How can a small helical protein hold a surface that offers so little to grip? This face of the target is built from strands and loops rich in glycine, which expose backbone but few side chains. Scattered across it are a few greasy or aromatic patches and several charges, mostly acidic. A binder must cover the greasy spots, pair with the charges and satisfy the polar backbone, all at once.

The target is nitrite reductase from Fusobacterium, possibly one domain of it: MQNIIRRPIGKEVTLKAGNYICGEDFKSGVYDIQRIKNSGFVSFDNSGESFGSKDNELKEIKNCLFKNNDYLGISGGLVIKLVPSQNNYIK
The binder is a 68-residue minibinder, and the starting design is: SIDFDSMSDDELQAELYKLLKSSEAKKMSRATRIFLNNLAVAFETASKEERIEILRIIFSILEAVEAQ

Structure prediction before any mutation:
Amino acid sequence: MQNIIRRPIGKEVTLKAGNYICGEDFKSGVYDIQRIKNSGFVSFDNSGESFGSKDNELKEIKNCLFKNNDYLGISGGLVIKLVPSQNNYIK
Amino acid sequence: SIDFDSMSDDELQAELYKLLKSSEAKKMSRATRIFLNNLAVAFETASKEERIEILRIIFSILEAVEAQ
Repeated sequence: MQNIIRRPIGKEVTLKAGNYICGEDFKSGVYDIQRIKNSGFVSFDNSGESFGSKDNELKEIKNCLFKNNDYLGISGGLVIKLVPSQNNYIK
Repeated sequence: SIDFDSMSDDELQAELYKLLKSSEAKKMSRATRIFLNNLAVAFETASKEERIEILRIIFSILEAVEAQ
């Protein structure tokens, strides 16, 4: 039974507003992006989403792949957490 | 045609997110995208007058990117 439990690659990281590069500021992998507090815009290279507490704002994005050199931008007063996804296992 | 002076803080914030969302479809350098995010970060603690100016700057950048 022990060999069926796999640890996610990477570790949880909390990020506030700023500009981040995967492979430099956090390890590559698959993450759930969770809002901790406040609101803001989360930017990727070719997409983005508003996070916040309102009905039309996100509280989480699941299974986001970040490869080395991928961009992550965070604006506003938003604080997020990158949580290694349950599907983020070593193959 | 846009009257930012009549907008509430919530409306100005919504306009910011609208502009940032529209930027996703545009081809721009990483440096330009970082600059846009820096303006969006500054917006959080800016006065209303500064927020309006930031929105105008972002709009101008997006127009310039579209023209290339």

On the target, Phe41, Ile21 and Tyr71 supply the greasy and aromatic surface. Asp45 and Glu49 are acidic, Lys54 is basic, and Gly18, Gly40, Gly48, Gly73, Gly76 and Gly77 line the strands and loops. The binder's helix 1 lies over Phe41, with Tyr17, Leu20 and Lys21 touching it. Helix 3 supplies most of the rest: Arg30 and Arg33 reach Asp45, Ile34 meets Asn19 and Tyr71, Asn37 and Asn38 hydrogen-bond, and Val41 and Glu44 sit near the glycine loop. Everything here, structures and binding effects alike, is computed, not measured in a laboratory. The starting design is the first incumbent, and each new design is compared with the incumbent of its moment.

What if two greasy contact residues become small and polar, with Leu20→Thr/Val41→Thr on helices 1 and 3?

Prediction: this design comes out behind, and the incumbent stays. Leu20 covers the target's Phe41, and Val41 touches Ala17 and Ser75. In the new model the binder sits differently, with Thr20 against Gly73 and Thr41 against Lys16. Probably the polar threonines suit the greasy contacts less well, though the two swaps can't be separated.

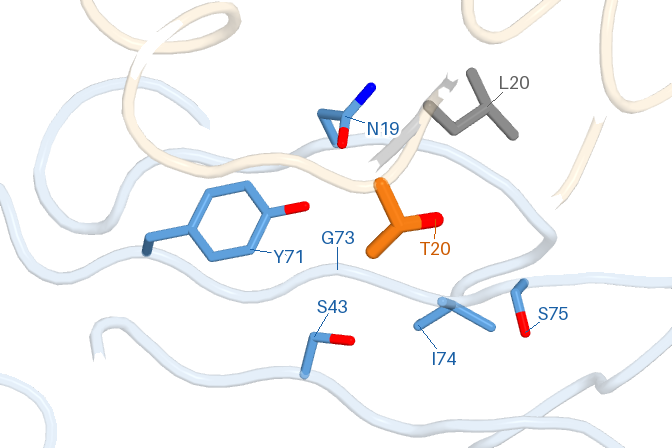
Leu20→Thr, with the old side chain in gray, the new one in orange and target residues including Asn19, Tyr71 and Gly73 in blue; the old binder is laid onto the new pose. Throughout, dashed lines are the polar contacts of just the one model drawn; the text follows the consensus of the predictions, so the two can differ.

What follows from Gln13→Arg/Arg30→Leu/Val41→Ile, one swap on helix 1 and two on helix 3?

Prediction: the trio is computed to be favorable, and it becomes the incumbent. Arg13 only grazes Ser39, where Gln13 has no steady contact. Leu30 keeps Ile21 and Tyr71 but gives up Arg30's salt bridge with Asp45 and its hydrogen bond to the backbone of Asn69. Ile41 adds Gly18 to Ala17 and Ser75. The larger greasy side chain at 41 may help, but no single swap earns the credit.

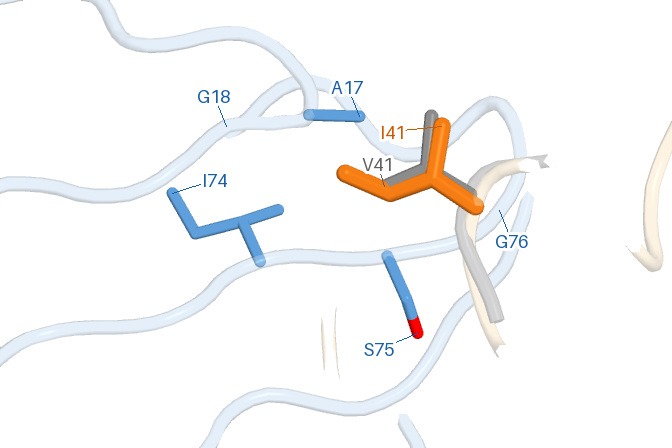
Val41→Ile beside the target's Ala17, Gly18 and Ser75.

Does the charge belong back on helix 3? This design carries Ser8→Asp/Leu30→Arg, the first in a loop away from the target.

Prediction: it is level with the incumbent, which stays. Asp8 touches nothing steadily, as Ser8 did. Arg30 regains the salt bridge with Asp45 and the hydrogen bond to the backbone of Asn69, while still lying on Ile21 and Tyr71. Elsewhere, Tyr17 loses Ser50 and Arg33 loses its hydrogen bond to Ser43, so the gains may be offset.

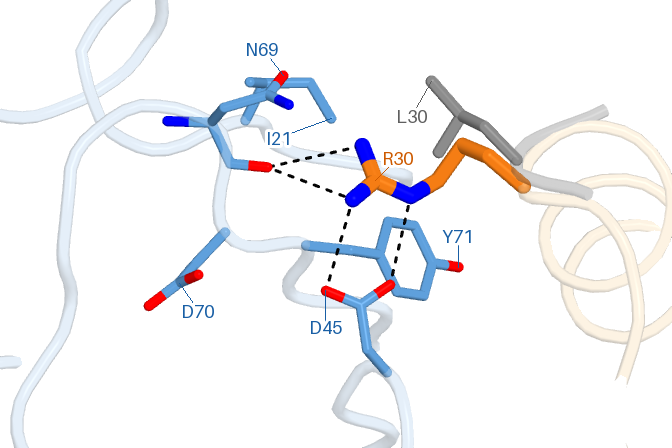
Leu30→Arg among the target's Ile21, Asp45, Asn69 and Tyr71.

How does the interface take a reversal of character, Asp10→Leu/Leu20→Asp on helix 1 with Asn37→Leu on helix 3?

Prediction: it comes out far behind, and the incumbent stays. Asp10 only brushes Lys54, but Leu20 covers Phe41, and Asn37 hydrogen-bonds to Asn19 and to the backbone of Gly18 and Ile74. The variant has no reliable modelled complex, so its new contacts can't be read. A likely problem is placing a charge at 20 and a greasy side chain at 37, each opposite to what the site met before.

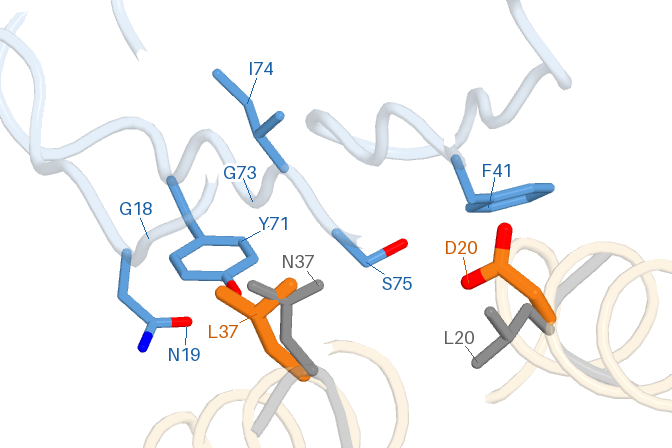
Asn37→Leu and Leu20→Asp near the target's Gly18, Asn19, Phe41 and Ile74, with the variant laid onto the earlier design's pose.

Is there room for aromatic bulk on helix 3? The swaps are Lys21→Ala/Asn38→Tyr/Ala40→Tyr, the first of them on helix 1.

Prediction: the set is computed to be strongly unfavorable, and the incumbent stays. Lys21 pairs with Glu49, hydrogen-bonds to the backbone of Gly48 and lies on Phe41; Asn38 hydrogen-bonds to Asn19; Ala40 makes only light contact with Ser75 and Gly76. Again the model gives no dependable complex. Two large tyrosines where smaller side chains stood may crowd the surface, but that remains a guess.

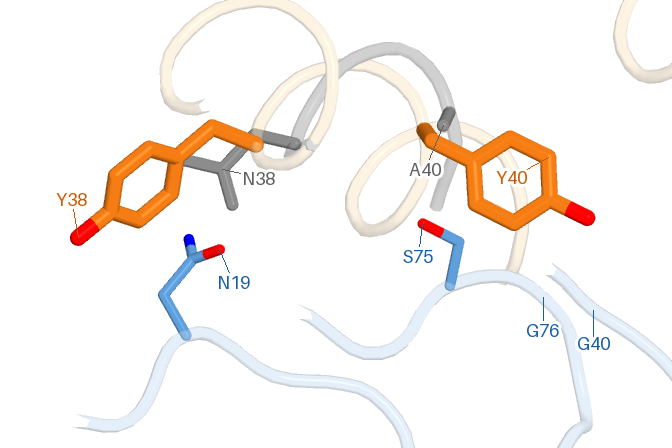
Ala40→Tyr and Asn38→Tyr near the target's Asn19, Gly40, Ser75 and Gly76.

Can three conservative trims pass unnoticed: Tyr17→Phe on helix 1, with Leu30→Val/Arg33→Lys on helix 3?

Prediction: this design comes out behind, and the incumbent stays. Phe17 keeps all of Tyr17's contacts, with Gly40, Phe41 and Ser50. Val30 holds Tyr71 but loses Ile21, and Lys33 trades a hydrogen bond to Ser43 for one to the backbone of Asp45. The smaller side chain at 30 perhaps covers too little, though the contacts don't settle which swap costs most.

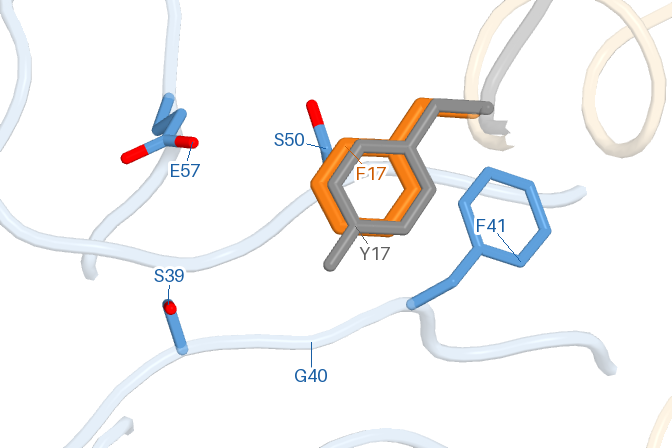
Tyr17→Phe against the target's Gly40, Phe41 and Ser50.

Would more grease help? The swaps are Asp10→Glu/Lys21→Leu on helix 1 and Ala40→Leu on helix 3.

Prediction: it falls far behind, and the incumbent stays. Glu10 still just grazes Lys54, and Leu40 settles on Ser75. Leu21 keeps Phe41 but drops the salt bridge with Glu49 and the hydrogen bond to the backbone of Gly48. Leucine can't pair with an acid, which may be part of the loss; contacts from Tyr17, Glu24 and Arg33 also thin out.

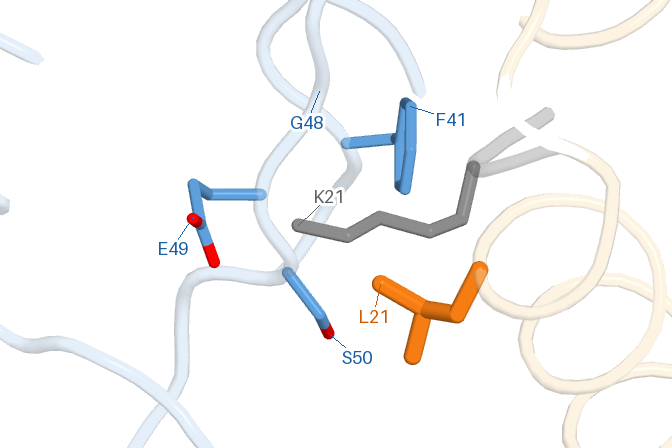
Lys21→Leu facing the target's Phe41, Gly48 and Glu49.

What if helix 3 is shortened at three contact points, with Arg33→Gln/Ile41→Ala/Glu44→Asp?

Prediction: the trio is computed to be strongly unfavorable, and the incumbent stays. Gln33 keeps Tyr71 but loses the hydrogen bond to Ser43. Ala41 loses Ala17 and Gly18, keeping only light touches at Ser75 and Gly76, and Asp44 merely skims Gly76 and Gly77. Smaller side chains probably leave surface uncovered, but the three losses arrive together.

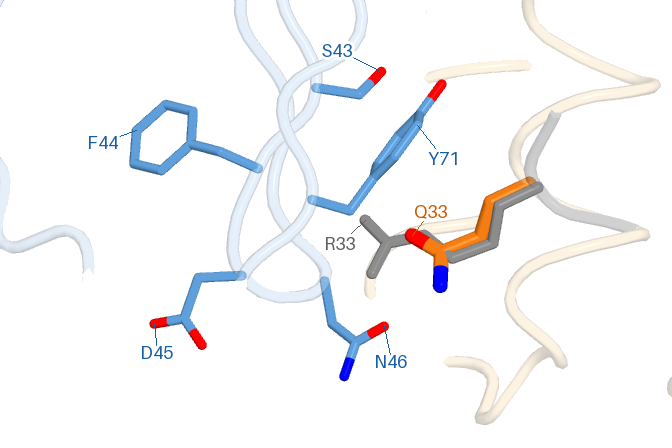
Arg33→Gln near the target's Ser43, Asp45 and Tyr71.

What does an added acid on helix 1 do alongside a restored arginine on helix 3, as Ala14→Asp/Leu30→Arg?

Prediction: this design comes out ahead and becomes the incumbent. Ala14 has no steady contact, whereas Asp14 forms a salt bridge with Lys54, despite sitting near the like-charged Glu57. Arg30 again pairs with Asp45 and hydrogen-bonds to the backbone of Asn69, losing Ile21. Opposite charges plausibly help at both places. The same arginine swap was level beside Ser8→Asp, which hints at a role for Asp14 without proving it.

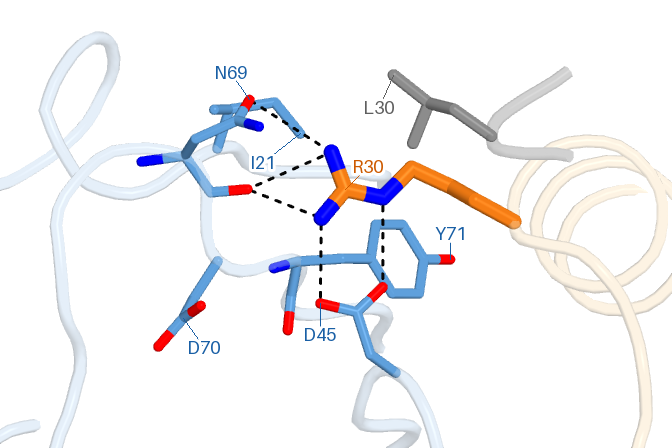
Leu30→Arg near the target's Asp45, Asn69 and Tyr71.

Are near-relatives interchangeable? This design tests Lys21→Arg on helix 1 and Ile34→Leu/Asn38→Phe on helix 3.

Prediction: it comes out far behind, and the incumbent stays. Arg21 keeps Phe41 but exchanges the salt bridge with Glu49 for a hydrogen bond to Ser50. Leu34 keeps Asn19 and Tyr71, and its own backbone now hydrogen-bonds to Asn19. Phe38 only skims Asn19, where Asn38 hydrogen-bonds; phenylalanine's side chain can't replace that bond, a probable part of the cost.

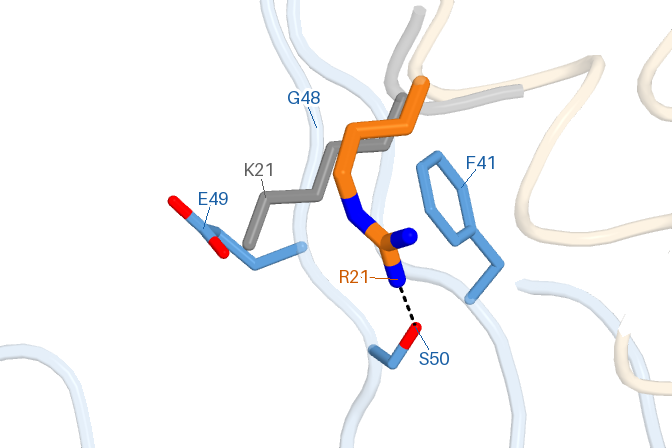
Lys21→Arg near the target's Phe41, Glu49 and Ser50.

Could an aromatic ring on helix 1 serve Phe41 better? The swaps are Asp10→Gln/Leu20→Tyr.

Prediction: the pair is computed to be strongly unfavorable, and the incumbent stays. Tyr20 still lies on Phe41, but Lys21 loses both Phe41 and its salt bridge with Glu49, and Tyr17 loses Gly40. Asp10 pairs with Lys54 in the incumbent; uncharged Gln10 can't, and barely reaches it. Either swap could carry the cost.

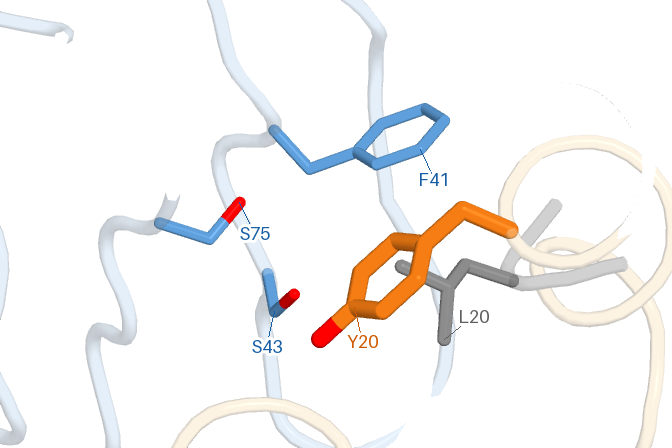
Leu20→Tyr beside the target's Phe41, Ser43 and Ser75.

What comes of Tyr17→Phe on helix 1 with two swaps away from the target, Ser23→Pro on helix 2 and Leu36→Val on helix 3?

Prediction: the trio comes out ahead and becomes the incumbent. Phe17 keeps Tyr17's contacts with Gly40, Phe41 and Ser50, while positions 23 and 36 have no steady contact before or after. The contacts therefore don't explain the gain, and the credit can't be assigned.

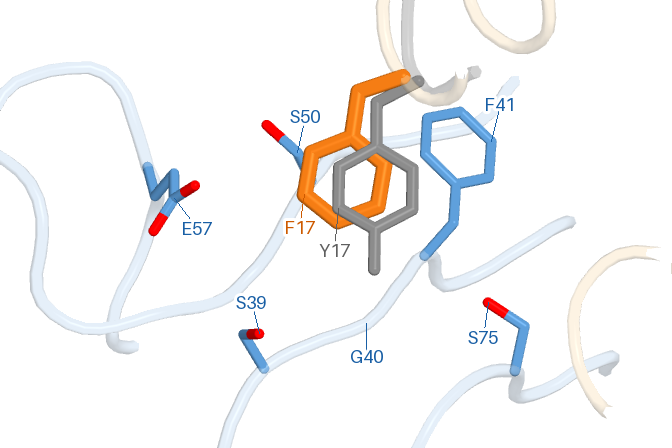
Tyr17→Phe by the target's Gly40, Phe41 and Ser50.

How much rests on the arginine at 30? The swaps are Arg13→Gln on helix 1 and Arg30→Ala/Ile34→Leu on helix 3.

Prediction: this design falls far behind, and the incumbent stays. Gln13 gains a hydrogen bond to Ser39. Ala30, however, touches nothing steadily, losing the salt bridge with Asp45, the hydrogen bonds to Asn69 and the contact with Tyr71. Leu34 keeps Asn19 but also loses Tyr71. Alanine is too small and uncharged to replace arginine's contacts, the likeliest strain here.

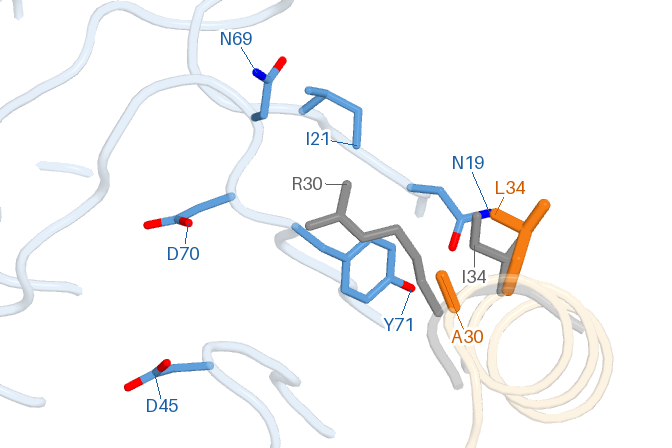
Arg30→Ala and Ile34→Leu near the target's Asn19, Asp45, Asn69 and Tyr71.

Can three modest changes, one per helix, be absorbed: Leu20→Val/Lys26→Arg/Glu44→Leu?

Prediction: the set is computed to be strongly unfavorable, and the incumbent stays. Val20 still meets Phe41, and Arg26 still meets Asn46. Leu44 keeps Gly76 but loses Gly77, and Arg13 now sits close to like-charged Lys54. These modest changes don't clearly account for so large a drop.

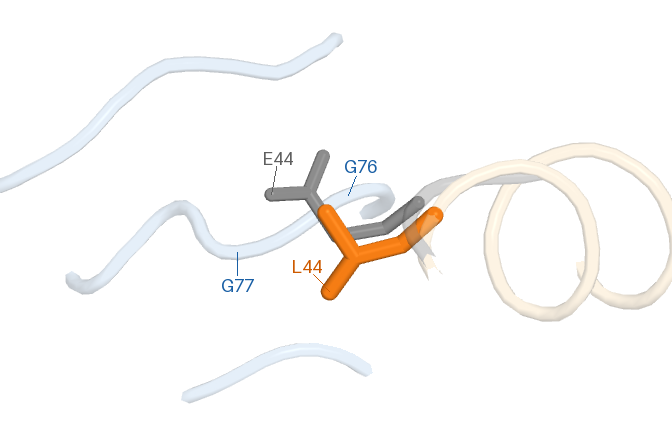
Glu44→Leu at the target's Gly76 and Gly77.

What if two long, charged side chains on helix 1 are cut back, as Arg13→Leu/Lys21→Ala?

Prediction: it is level with the incumbent, which stays. Arg13's faint touch on Ser39 disappears. Ala21 still meets Phe41 but loses the salt bridge with Glu49. That bridge may therefore add little in this setting, unless Leu13 compensates.

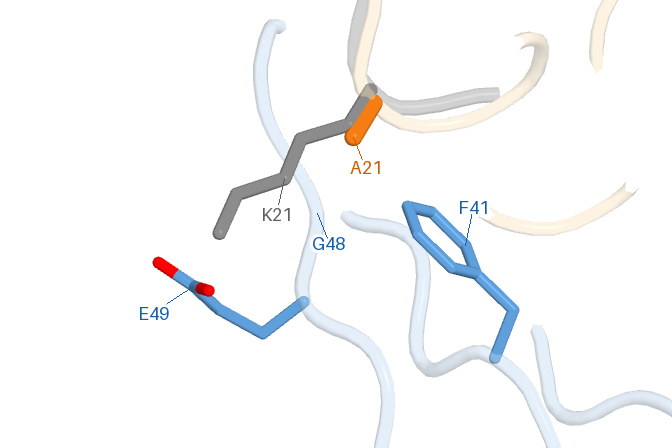
Lys21→Ala near the target's Phe41, Gly48 and Glu49.

And if bulk goes in at both ends, with Asp10→Tyr/Phe17→Tyr on helix 1 and Ala40→Arg on helix 3?

Prediction: this design comes out far behind, and the incumbent stays. Asp10 pairs with Lys54, Phe17 covers Gly40, Phe41 and Ser50, and Ala40 lightly touches Ser75 and Gly76. No trustworthy complex is modelled for the variant, so its contacts can't be compared. Losing the acid at 10 is one plausible cost, but the swaps aren't separated.

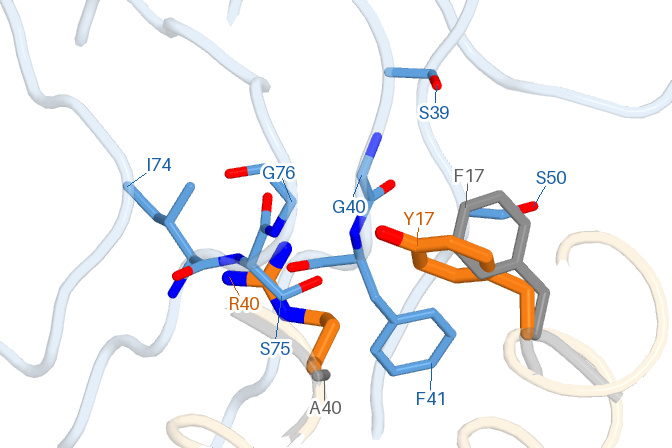
Phe17→Tyr and Ala40→Arg near the target's Phe41, Ser50, Ser75 and Gly76, with the variant laid onto the earlier design's pose.

The best design overall is the last incumbent, the one that gained Tyr17→Phe/Ser23→Pro/Leu36→Val. It also carries Arg13, Asp14 and Ile41, with Arg30 restored, and is predicted to be far better than the start: SIDFDSMSDDELRDELFKLLKSPEAKKMSRATRIFVNNLAIAFETASKEERIEILRIIFSILEAVEAQ

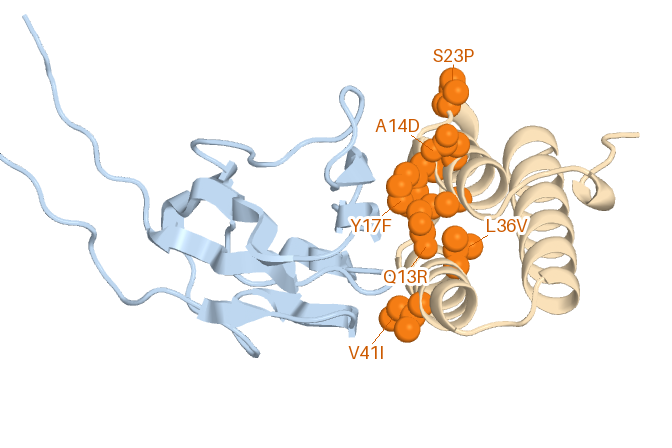
The whole final complex, with the target in pale blue, the binder in pale orange and the side chains that differ from the start as orange spheres.

What does this target want from a binder? The predictions favor a greasy side chain at 20 over Phe41: leucine stays, while designs with threonine, aspartate, tyrosine or valine all fall behind. Position 17 wants an aromatic ring, and both phenylalanine and tyrosine appear in incumbents. At 41, isoleucine is favored, with threonine and alanine both in losing designs. At 34, isoleucine is the safer choice, since both designs with leucine lose.

For charge, the predictions favor acids at 10 and 14 facing Lys54, and arginine at 30 and 33 near Asp45. Leucine at 30 also served an incumbent, whereas valine and alanine there appear only in losing designs. Lysine at 21 can pair with Glu49, yet alanine matched it once, so it looks less essential. Asparagine at 37 and 38 suits the polar strand edge, and glutamate at 44 suits the glycine loop.

What to avoid, on this evidence, is a charge at 20, grease at 37, an aromatic at 38, and anything larger than alanine at 40. Because every design combined swaps, each of these lessons is a lean rather than a proof.